# Side-chain changes in a minibinder against a glutamine amidotransferase domain

A tyrosine on one of the target's helices is the landmark of this site, contacted by both helices of the starting binder and by the long loop between them. The target is a glutamine amidotransferase domain-containing protein from Chloroflexota, and the binder has 68 residues. All structures and binding effects here come from computation rather than measurement.

Target sequence: MAWFMGDSFLNMVNELHKSEVGVFTSVNGEKTILDQLINDIKEFGSSVVNLREKSRKLSSLIIVSDEEFEPKEKIMAREILKESLLANIPILCINWGMYLFNSFFGGSDPVFIKDHHLHNGENSRHPVFISPGGKLSYTIGGSGWVTIPSEHKFGLSHKELSSELISTIYSEDRILHGIELPGKNWVVGVQWQAHKIDTNPKGFDNLLRYISEIPNI

Starting binder: RRLSPAEIEREFEKRLASFEAFLSASPPFPADAPLPDDLGGFQYRGLTPDERIARFEEAWPRFAADLR

A model of the two together, with the target as the first chain:
């Protein structure tokens, strides 16, 4: 019937050991993203390793940037992604991390999106459809239309998507907001501010919860 | 680009195989974790893996219509 009994799962995670979540971000992301992730992931019982500074065995991986990675950063991120895939650990790729994930599997670069609710402001929000039968719908906890905080000038359509990947979340104009690596491992990419959980609808912080809590098991 | 009926069937098969493999390999996720508002009550929590697969199969025709 029910698999989880709320606080019992969290207590089990805390008693096993704290995990280390690797975060790779851009130079600007170290200034603007990393501190929030450290705090949020600590609340879920894990610690962050800044992969620009350190290399070590990880429980899970986040690749995130709100802007395009520099060429040297792309090389580093691709090697980190390769190592993490071989290690069969959970991987969450956010925004430009999602584009890197797509290209790593042979997809095309993102395209400029005219009039995609990303103009004149920060914290733009628009509706997306969370489709059934995926790792993202499972982790979020449901399927259907929901409005999310999404702020981006570039994106992927079906044309840019790697044939090795599936897409499971879409905006009304068919821009991909969620893509997944098929198979048993939790490897996903998203196009919204999933790293800023205080701005997300209920259930969407479950992505950071999953990446922080599940690897300890 | 619109997907043909054959492409839609291959997408279904790819998703089903992926979802089955994932559910078989994954530890349980907390049933009381927060849910998004306004998802029409369509949820996976409290379901067995087999029930989750059945729910996906029931929902596919509506989703497939959106892919066309």
């Amino acid at each position: 019937m029910a698999w989880f009994m709320g606080d019992s799962f969290l207590n089990m995670v805390n008693e096993l050991h704290k995990s280390e979540v690797g975060v790779f971000t851009s130079v600007n992301g170290e200034k603007t993203i990393l501190d929030q992730l450290i705090n949020d992931i600590k609340e879920f019982g894990s610690s962050v390793v800044n992969l620009r500074e350190k290399s070590r065995k990880l429980s899970s991986l986040i690749i995130v940037s709100d802007e395009e990675f520099e060429p040297k950063e792309k090389i580093m991120a691709r090697e980190i992604l390769k190592e993490s895939l071989l290690a069969n650990i959970p991987i969450l790729c956010i925004n430009w991390g999602m584009y890197l994930f797509n290209s790593f599997f042979g997809g095309s670069d993102p395209v400029f999106i005219k009039d995609h609710h990303l103009h004149n402001g920060e914290n733009s929000r628009h509706p997306v459809f969370i489709s059934p039968g995926g790792k993202l719908s499972y982790t979020i906890g449901g399927s259907g239309w929901v409005t999310i905080p999404s702020e981006h000038k570039f994106g992927l359509s079906h044309k840019e998507l790697s044939s090795e990947l599936i897409s499971t979340i879409y905006s009304e104009d068919r821009i991909l907001h969620g893509i997944e690596l098929p198979g048993k491992n939790w490897v996903v990419g998203v196009q919204w501010q999933a790293h800023k959980i205080d701005t997300n609808p209920k259930g969407f912080d479950n992505l950071l919860r999953y990446i922080s809590e599940i690897p300890n098991i | 680009r619109r997907l043909s009926p054959a492409e839609i069937e291959r997408e279904f098969e790819k998703r089903l195989a992926s979802f089955e493999a994932f559910l078989s390999a994954s530890p349980p996720f907390p049933a009381d974790a927060p849910l998004p508002d306004d998802l029409g009550g369509f949820q996976y929590r409290g379901l067995t893996p087999d029930e989750r697969i059945a729910r996906f199969e029931e929902a596919w025709p509506r989703f497939a219509a959106d892919l066309r």

The tyrosine is target Tyr138. Nearby, target Pro132, Gly133 and Gly134 form a loop with little side-chain bulk, and target Ser143 offers a strand edge for backbone pairing. Each variant is built on the best design so far and compared with it.

## F29Y

Binder Phe29, in the long loop, lies against target Tyr138, Asn206 and Tyr210. All told, the F29Y variant is predicted to bind the target no differently. Tyr29 keeps these contacts and also reaches target Ile214, but its hydroxyl finds no hydrogen-bond partner on the target.

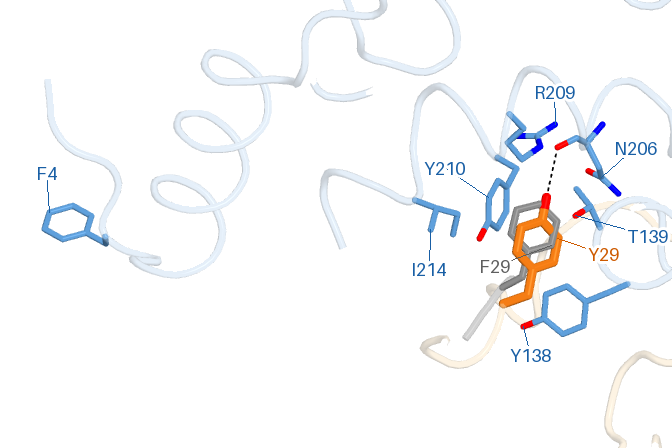
F29Y near target Tyr138, Asn206, Tyr210 and Ile214, with the old side chain gray, the new one orange and target residues blue. Throughout, dashed lines are the polar contacts of just the one model drawn; the text goes by what most predictions agree on, which may be fewer bonds.

## F22Q

Binder Phe22, on the first helix, sits among target Lys135, Tyr138, Lys184 and Trp186. With F22Q, modelled binding drops sharply. The variant cannot be placed on the target with confidence, so its contacts are unknown. Aromatic rings and lysine methylenes make a largely nonpolar pocket, which a polar amide probably fills poorly.

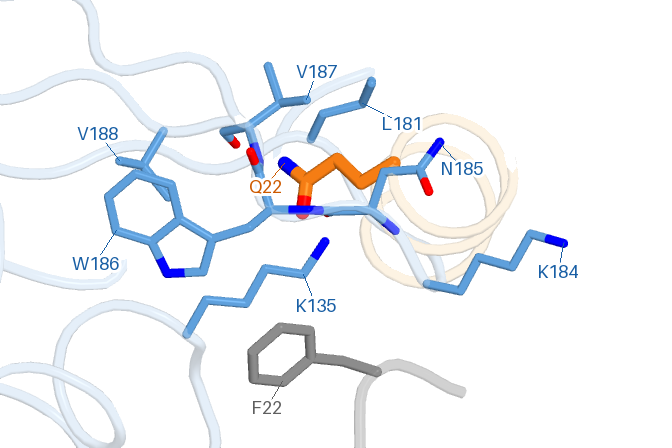
F22Q, with the variant laid onto the earlier design's pose, near target Lys135, Lys184 and Trp186.

## L39A

Binder Leu39, in the long loop, covers target Gly142, Ser143 and Gly144. The predicted consequence of L39A is preserved binding. Ala39 only grazes the target strand, while binder Arg15 and Tyr44 gain contacts elsewhere. The leucine's bulk appears dispensable.

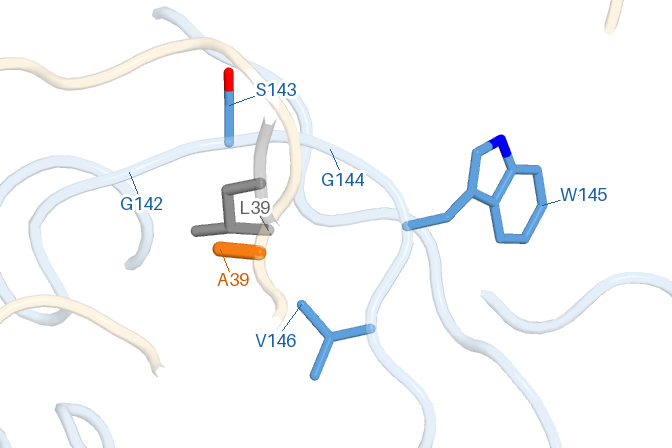
L39A beside the target stretch from Gly142 to Val146.

## R52L

Binder Arg52, on the second helix, rests against target Tyr138. In the model, R52L likely favors complex formation. Leu52 meets the same tyrosine, and binder Arg45 gains hydrogen bonds to the backbone of target Tyr138 and Thr139. Leucine may cover the ring without the cost of partly burying a charge. R52L is carried forward.

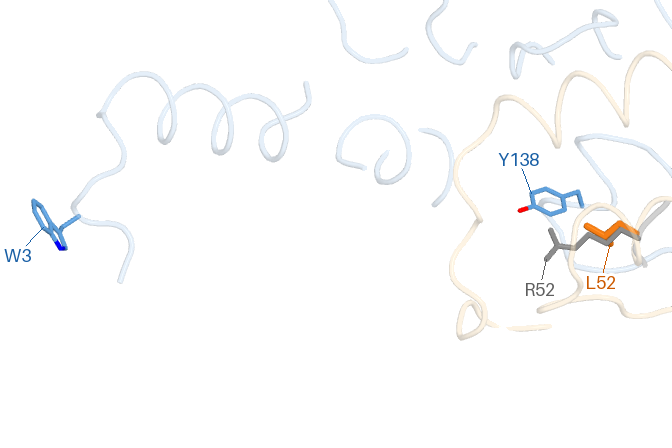
R52L with target Trp3 and Tyr138.

## R15W and S26G

Binder Arg15, on the first helix, hydrogen-bonds to target Ser131 and the backbone of Ser167, while binder Ser26 bonds to target Tyr210. Relative to the best design so far, R15W with S26G gives a poorer predicted binder.

Trp15 lies across target Ser131, Gly133, Ile166 and Thr168 and bonds to the Gly133 backbone, but the arginine's bonds are gone. Gly26 makes no stable contact, and binder Phe29 loses its backbone bond to target Tyr138. Lost polar contacts or a looser loop could be responsible.

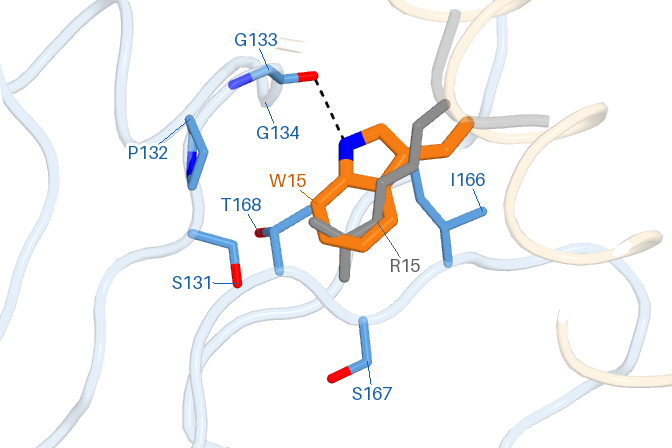
R15W among target Ser131, Gly133, Ile166 and Thr168.

## E57R and R68L

Neither binder Glu57, on the second helix, nor the C-terminal Arg68 has a lasting contact with the target. Overall, the E57R and R68L variant is expected to bind more strongly.

Arg57 also stays off the target, whereas Leu68 settles against target His158 and Tyr170. Binder Leu3 gains contact with His158 too, although binder Phe29 lets go of target Tyr138. Nonpolar contact with the rings is a plausible source of the gain, but Leu68 is not tested alone. Both changes are carried forward.

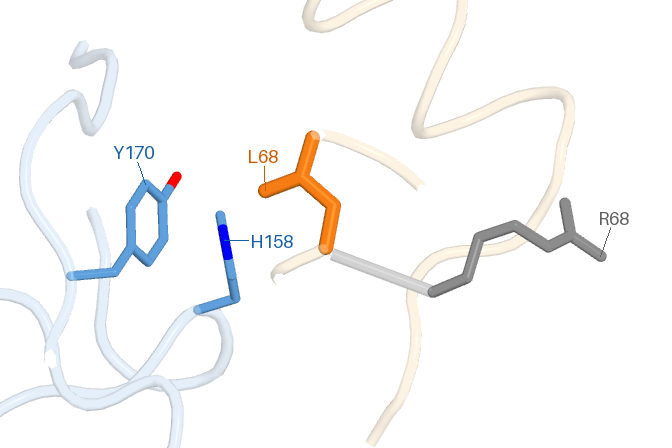
R68L, with the old binder laid onto the new pose, beside target His158 and Tyr170.

## A21E, P28E and L35P

Binder Ala21 touches target Gly183. In the binder's long loop, Pro28 brushes target Tyr210 and Ile214, and Leu35 brushes target Lys202 and Gly203. With A21E, P28E and L35P, computed binding holds steady. Glu21 reaches target Lys184 without forming a salt bridge, Glu28 has no persistent contact, and Pro35 remains marginal. These positions seem peripheral in this pose.

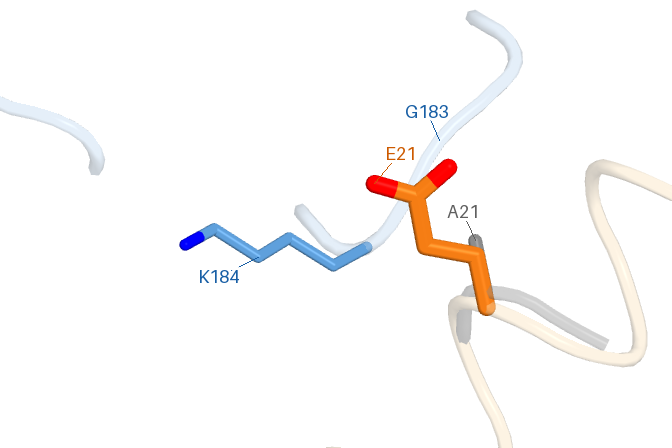
A21E beside target Gly183 and Lys184.

## E11K, L35I and Q43S

All three binder residues make only glancing contact with the target: Glu11 with Ile166 and Ser167, Leu35 with Lys202 and Gly203, and Gln43 with Gly141 and Gly142. The predicted consequence of E11K, L35I and Q43S is strengthened binding.

Ile35 lies against target Gly141, while Lys11 and Ser43 remain at the fringe. Binder Pro27 and Phe29 gain backbone hydrogen bonds to target Tyr138, although binder Lys14 and Arg15 lose bonds elsewhere. A better-seated loop may explain the gain, which cannot be assigned to one change. All three are carried forward.

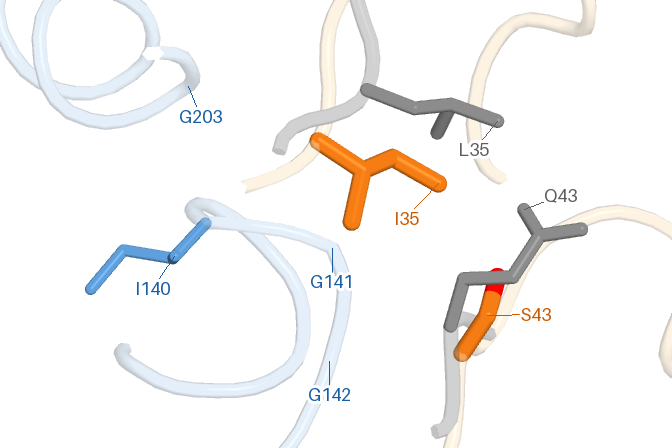
L35I and Q43S near target Ile140, Gly141, Gly142 and Gly203.

## P30R and D37E

In the binder's long loop, Pro30 contacts target Trp3 and Asp37 forms a salt bridge with target Lys202. As modelled, P30R with D37E likely leaves complex formation unaffected. Glu37 keeps the bridge and adds a backbone bond to Lys202. Arg30 pairs with target Glu213 but leaves Trp3 and approaches the positive Arg209, so gains and costs may cancel.

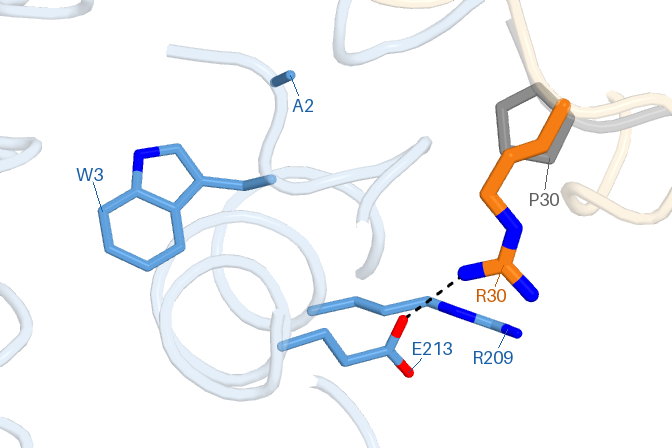
P30R near target Trp3, Arg209 and Glu213.

## A21E, I35L and A65E

Binder Ala21 touches target Gly183 and Lys184, binder Ile35 touches target Gly141, and binder Ala65 has no regular contact. Compared with the best design so far, A21E, I35L and A65E give an equivalent predicted binder. Glu21 and Leu35 keep the same partners, and Glu65 stays free of the target. This suggests that isoleucine at position 35 is not essential to the earlier gain.

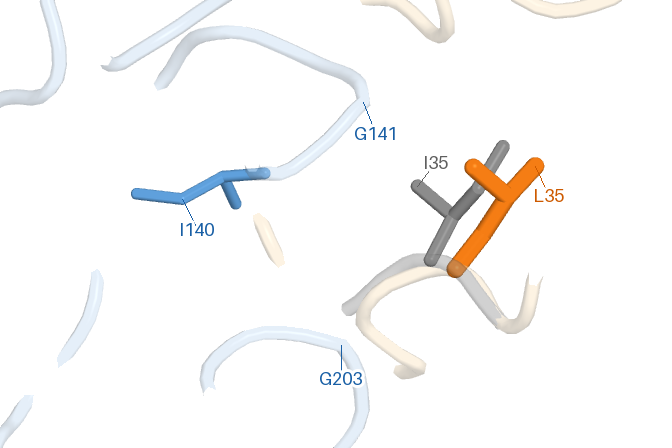
I35L near target Ile140, Gly141 and Gly203.

## G41S and F42L

Gly41 and Phe42, in the binder's short strand, pair through their backbones with target Ser143, and the Phe42 ring contacts target Pro132. On balance, the G41S and F42L variant is computed to bind no differently. The pairing disappears, and Leu42 only skims target Gly141 and Gly142. New contacts from binder Arg15, Pro27 and Phe29 may compensate, but the contacts do not clearly explain this tolerance.

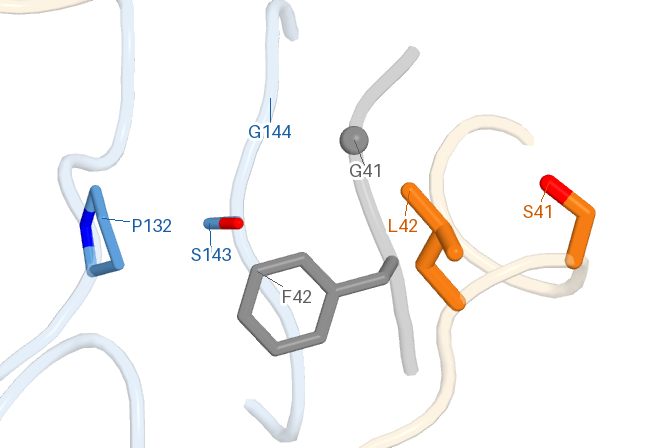
G41S and F42L near target Pro132, Ser143 and Gly144.

## R1L, A21V and F29M

Binder Arg1 has no settled contact, binder Ala21 touches target Gly183 and Lys184, and binder Phe29 lies against target Trp3, Tyr138 and Gly141. With R1L, A21V and F29M, binding holds level in the model. Leu1 bonds through its backbone to target Arg174, and Val21 keeps the alanine's partners. Met29 gives up Trp3 but retains the rest, including the backbone bond to Tyr138, so a ring seems optional here.

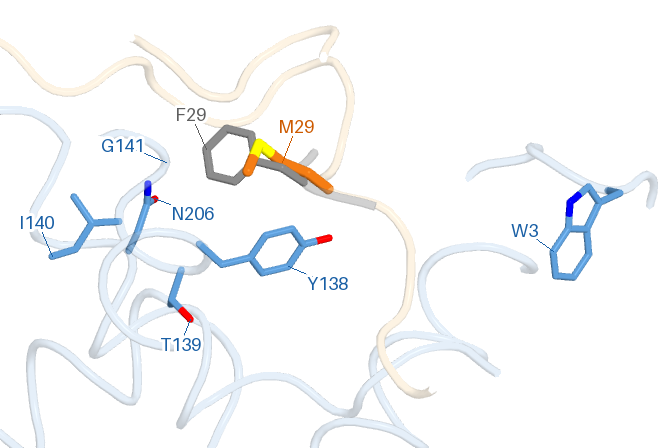
F29M near target Trp3, Tyr138 and Gly141.

## F19Y and F56N

Phe19 and Phe56, one from each binder helix, cover the target loop: Phe19 at Gly133 and Gly134, and Phe56 at Pro132 and Gly133. The expected consequence of F19Y with F56N is greatly weakened binding.

Both new residues keep these partners, and Asn56 even adds a hydrogen bond to the Gly133 backbone, so the local contacts alone do not explain the loss. Glycines let flat, nonpolar rings approach closely, and added polarity or lost bulk may spoil that fit or the packing between the binder's helices. The two effects are not separated.

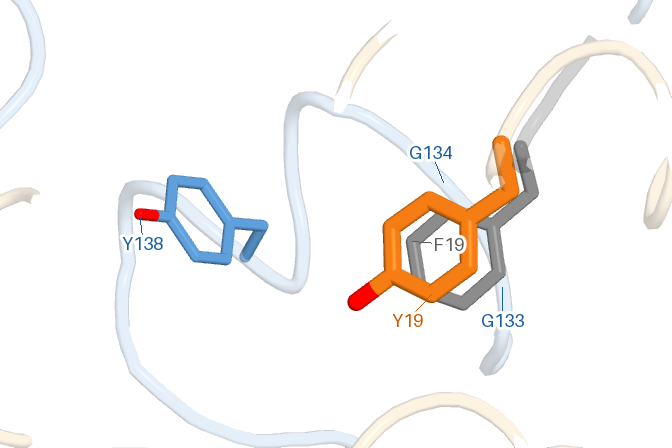
F19Y beside target Gly133, Gly134 and Tyr138.

## P28F, A59M and L68H

Binder Pro28 bonds through its backbone to target Tyr138, binder Ala59 lightly touches target Pro132, and binder Leu68 rests against target Tyr170. In the prediction, P28F, A59M and L68H together likely disfavor complex formation.

Phe28 reaches target Ile217 and Met59 contacts Pro132 more fully, but binder positions 27 and 28 lose their bonds to Tyr138. His68 leaves Tyr170 and only grazes target His158 and Arg174. The loss could arise at either tyrosine, or from crowding by the methionine.

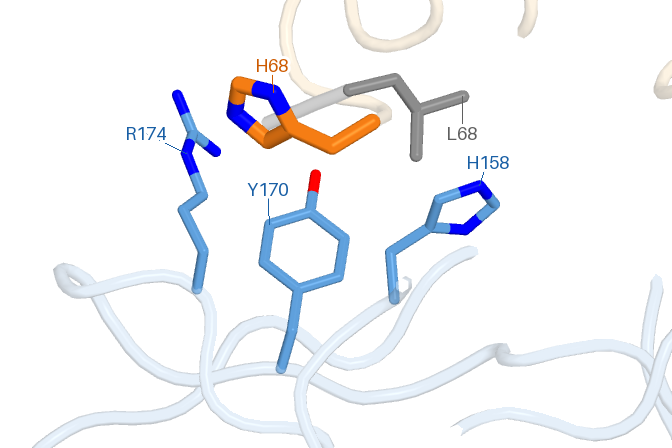
L68H near target His158, Tyr170 and Arg174.

## A21E and P34D

Binder Ala21 touches target Gly183 and Lys184, while binder Pro34 contacts target Lys202 and Gly203 and bonds through its backbone to Asn206. Against the best design so far, A21E with P34D yields an equally good predicted binder. Glu21 keeps the same partners, and Asp34 retains the Asn206 bond but sits near the negative target Asp205. Binder Asp37 loses its salt bridge as binder Asp32 gains one with target Arg209, perhaps an even trade.

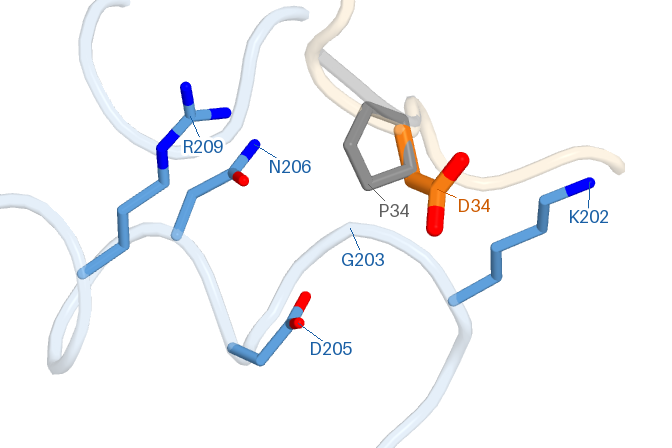
P34D near target Lys202, Asp205, Asn206 and Arg209.

## F22W and P34K

Binder Phe22 occupies the pocket of target Lys135, Tyr138, Lys184 and Trp186, and binder Pro34 lies by target Lys202, Gly203 and Asn206. Taken together, F22W and P34K are predicted to make no difference to binding.

Trp22 stays in the pocket, exchanging Lys184 for target Tyr210. Set beside the glutamine result, this suggests a preference for a large nonpolar ring. Lys34 keeps the Asn206 bond and forms a salt bridge with target Asp205. Since aspartate is also tolerated, charge at position 34 seems to matter little.

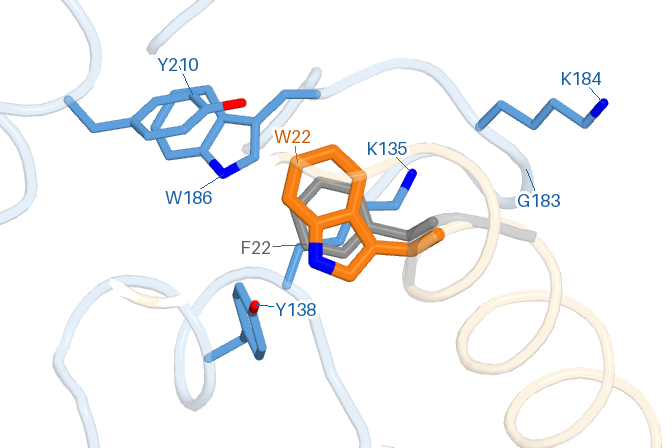
F22W among target Lys135, Tyr138, Lys184, Trp186 and Tyr210.

## R15W and F29L

Binder Arg15 now hydrogen-bonds to target Ser131 and the Pro132 backbone, and binder Phe29 contacts target Trp3, Tyr138 and Gly141. With R15W and F29L, modelled binding drops.

Trp15 again spreads over the surface and bonds to the target Gly133 backbone in place of the arginine's partners. Leu29 keeps only its contact and backbone bond with Tyr138. Both variants containing R15W fare worse, which points to the arginine's hydrogen bonds as valuable, although R15W is never tested alone.

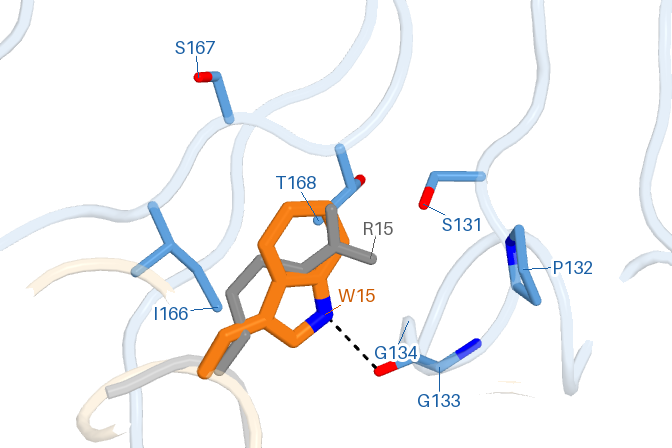
R15W near target Ser131, Pro132, Gly133, Ile166 and Thr168.

## The best design

The best design overall carries E11K, L35I, Q43S, R52L, E57R and R68L. It is predicted to bind far better than the starting design, and its interface is modelled with confidence.

Final binder: RRLSPAEIERKFEKRLASFEAFLSASPPFPADAPIPDDLGGFSYRGLTPDELIARFREAWPRFAADLL

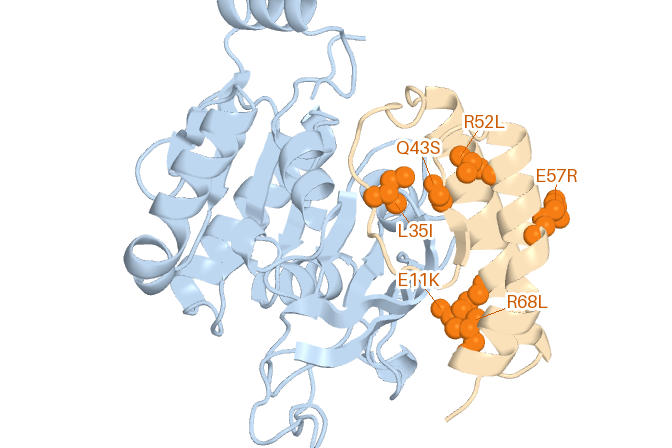
The final complex, with the target pale blue, the binder pale orange and the side chains that differ from the start as orange spheres.

## What the target wants from a binder

The predictions favor nonpolar cover around target Tyr138 and the neighboring loop. Binder position 22 needs a large aromatic side chain, phenylalanine or tryptophan, and position 52 does better with leucine than arginine. Phenylalanines at 19 and 56 are favored as a pair over target Pro132 to Gly134. With less certainty, because the changes come in groups, the predictions also favor arginine at 15 for bonding to target Ser131 and nearby backbone, and leucine at 68 against target Tyr170.

Binder positions 21, 34, 35 and 39 accept varied side chains, and position 29 accepts tyrosine or methionine. Added salt bridges at the rim bring no evident predicted gain. The changes to avoid are glutamine at 22, the pairing of tyrosine at 19 with asparagine at 56 and, more tentatively, tryptophan at 15 and the combination of P28F, A59M and L68H.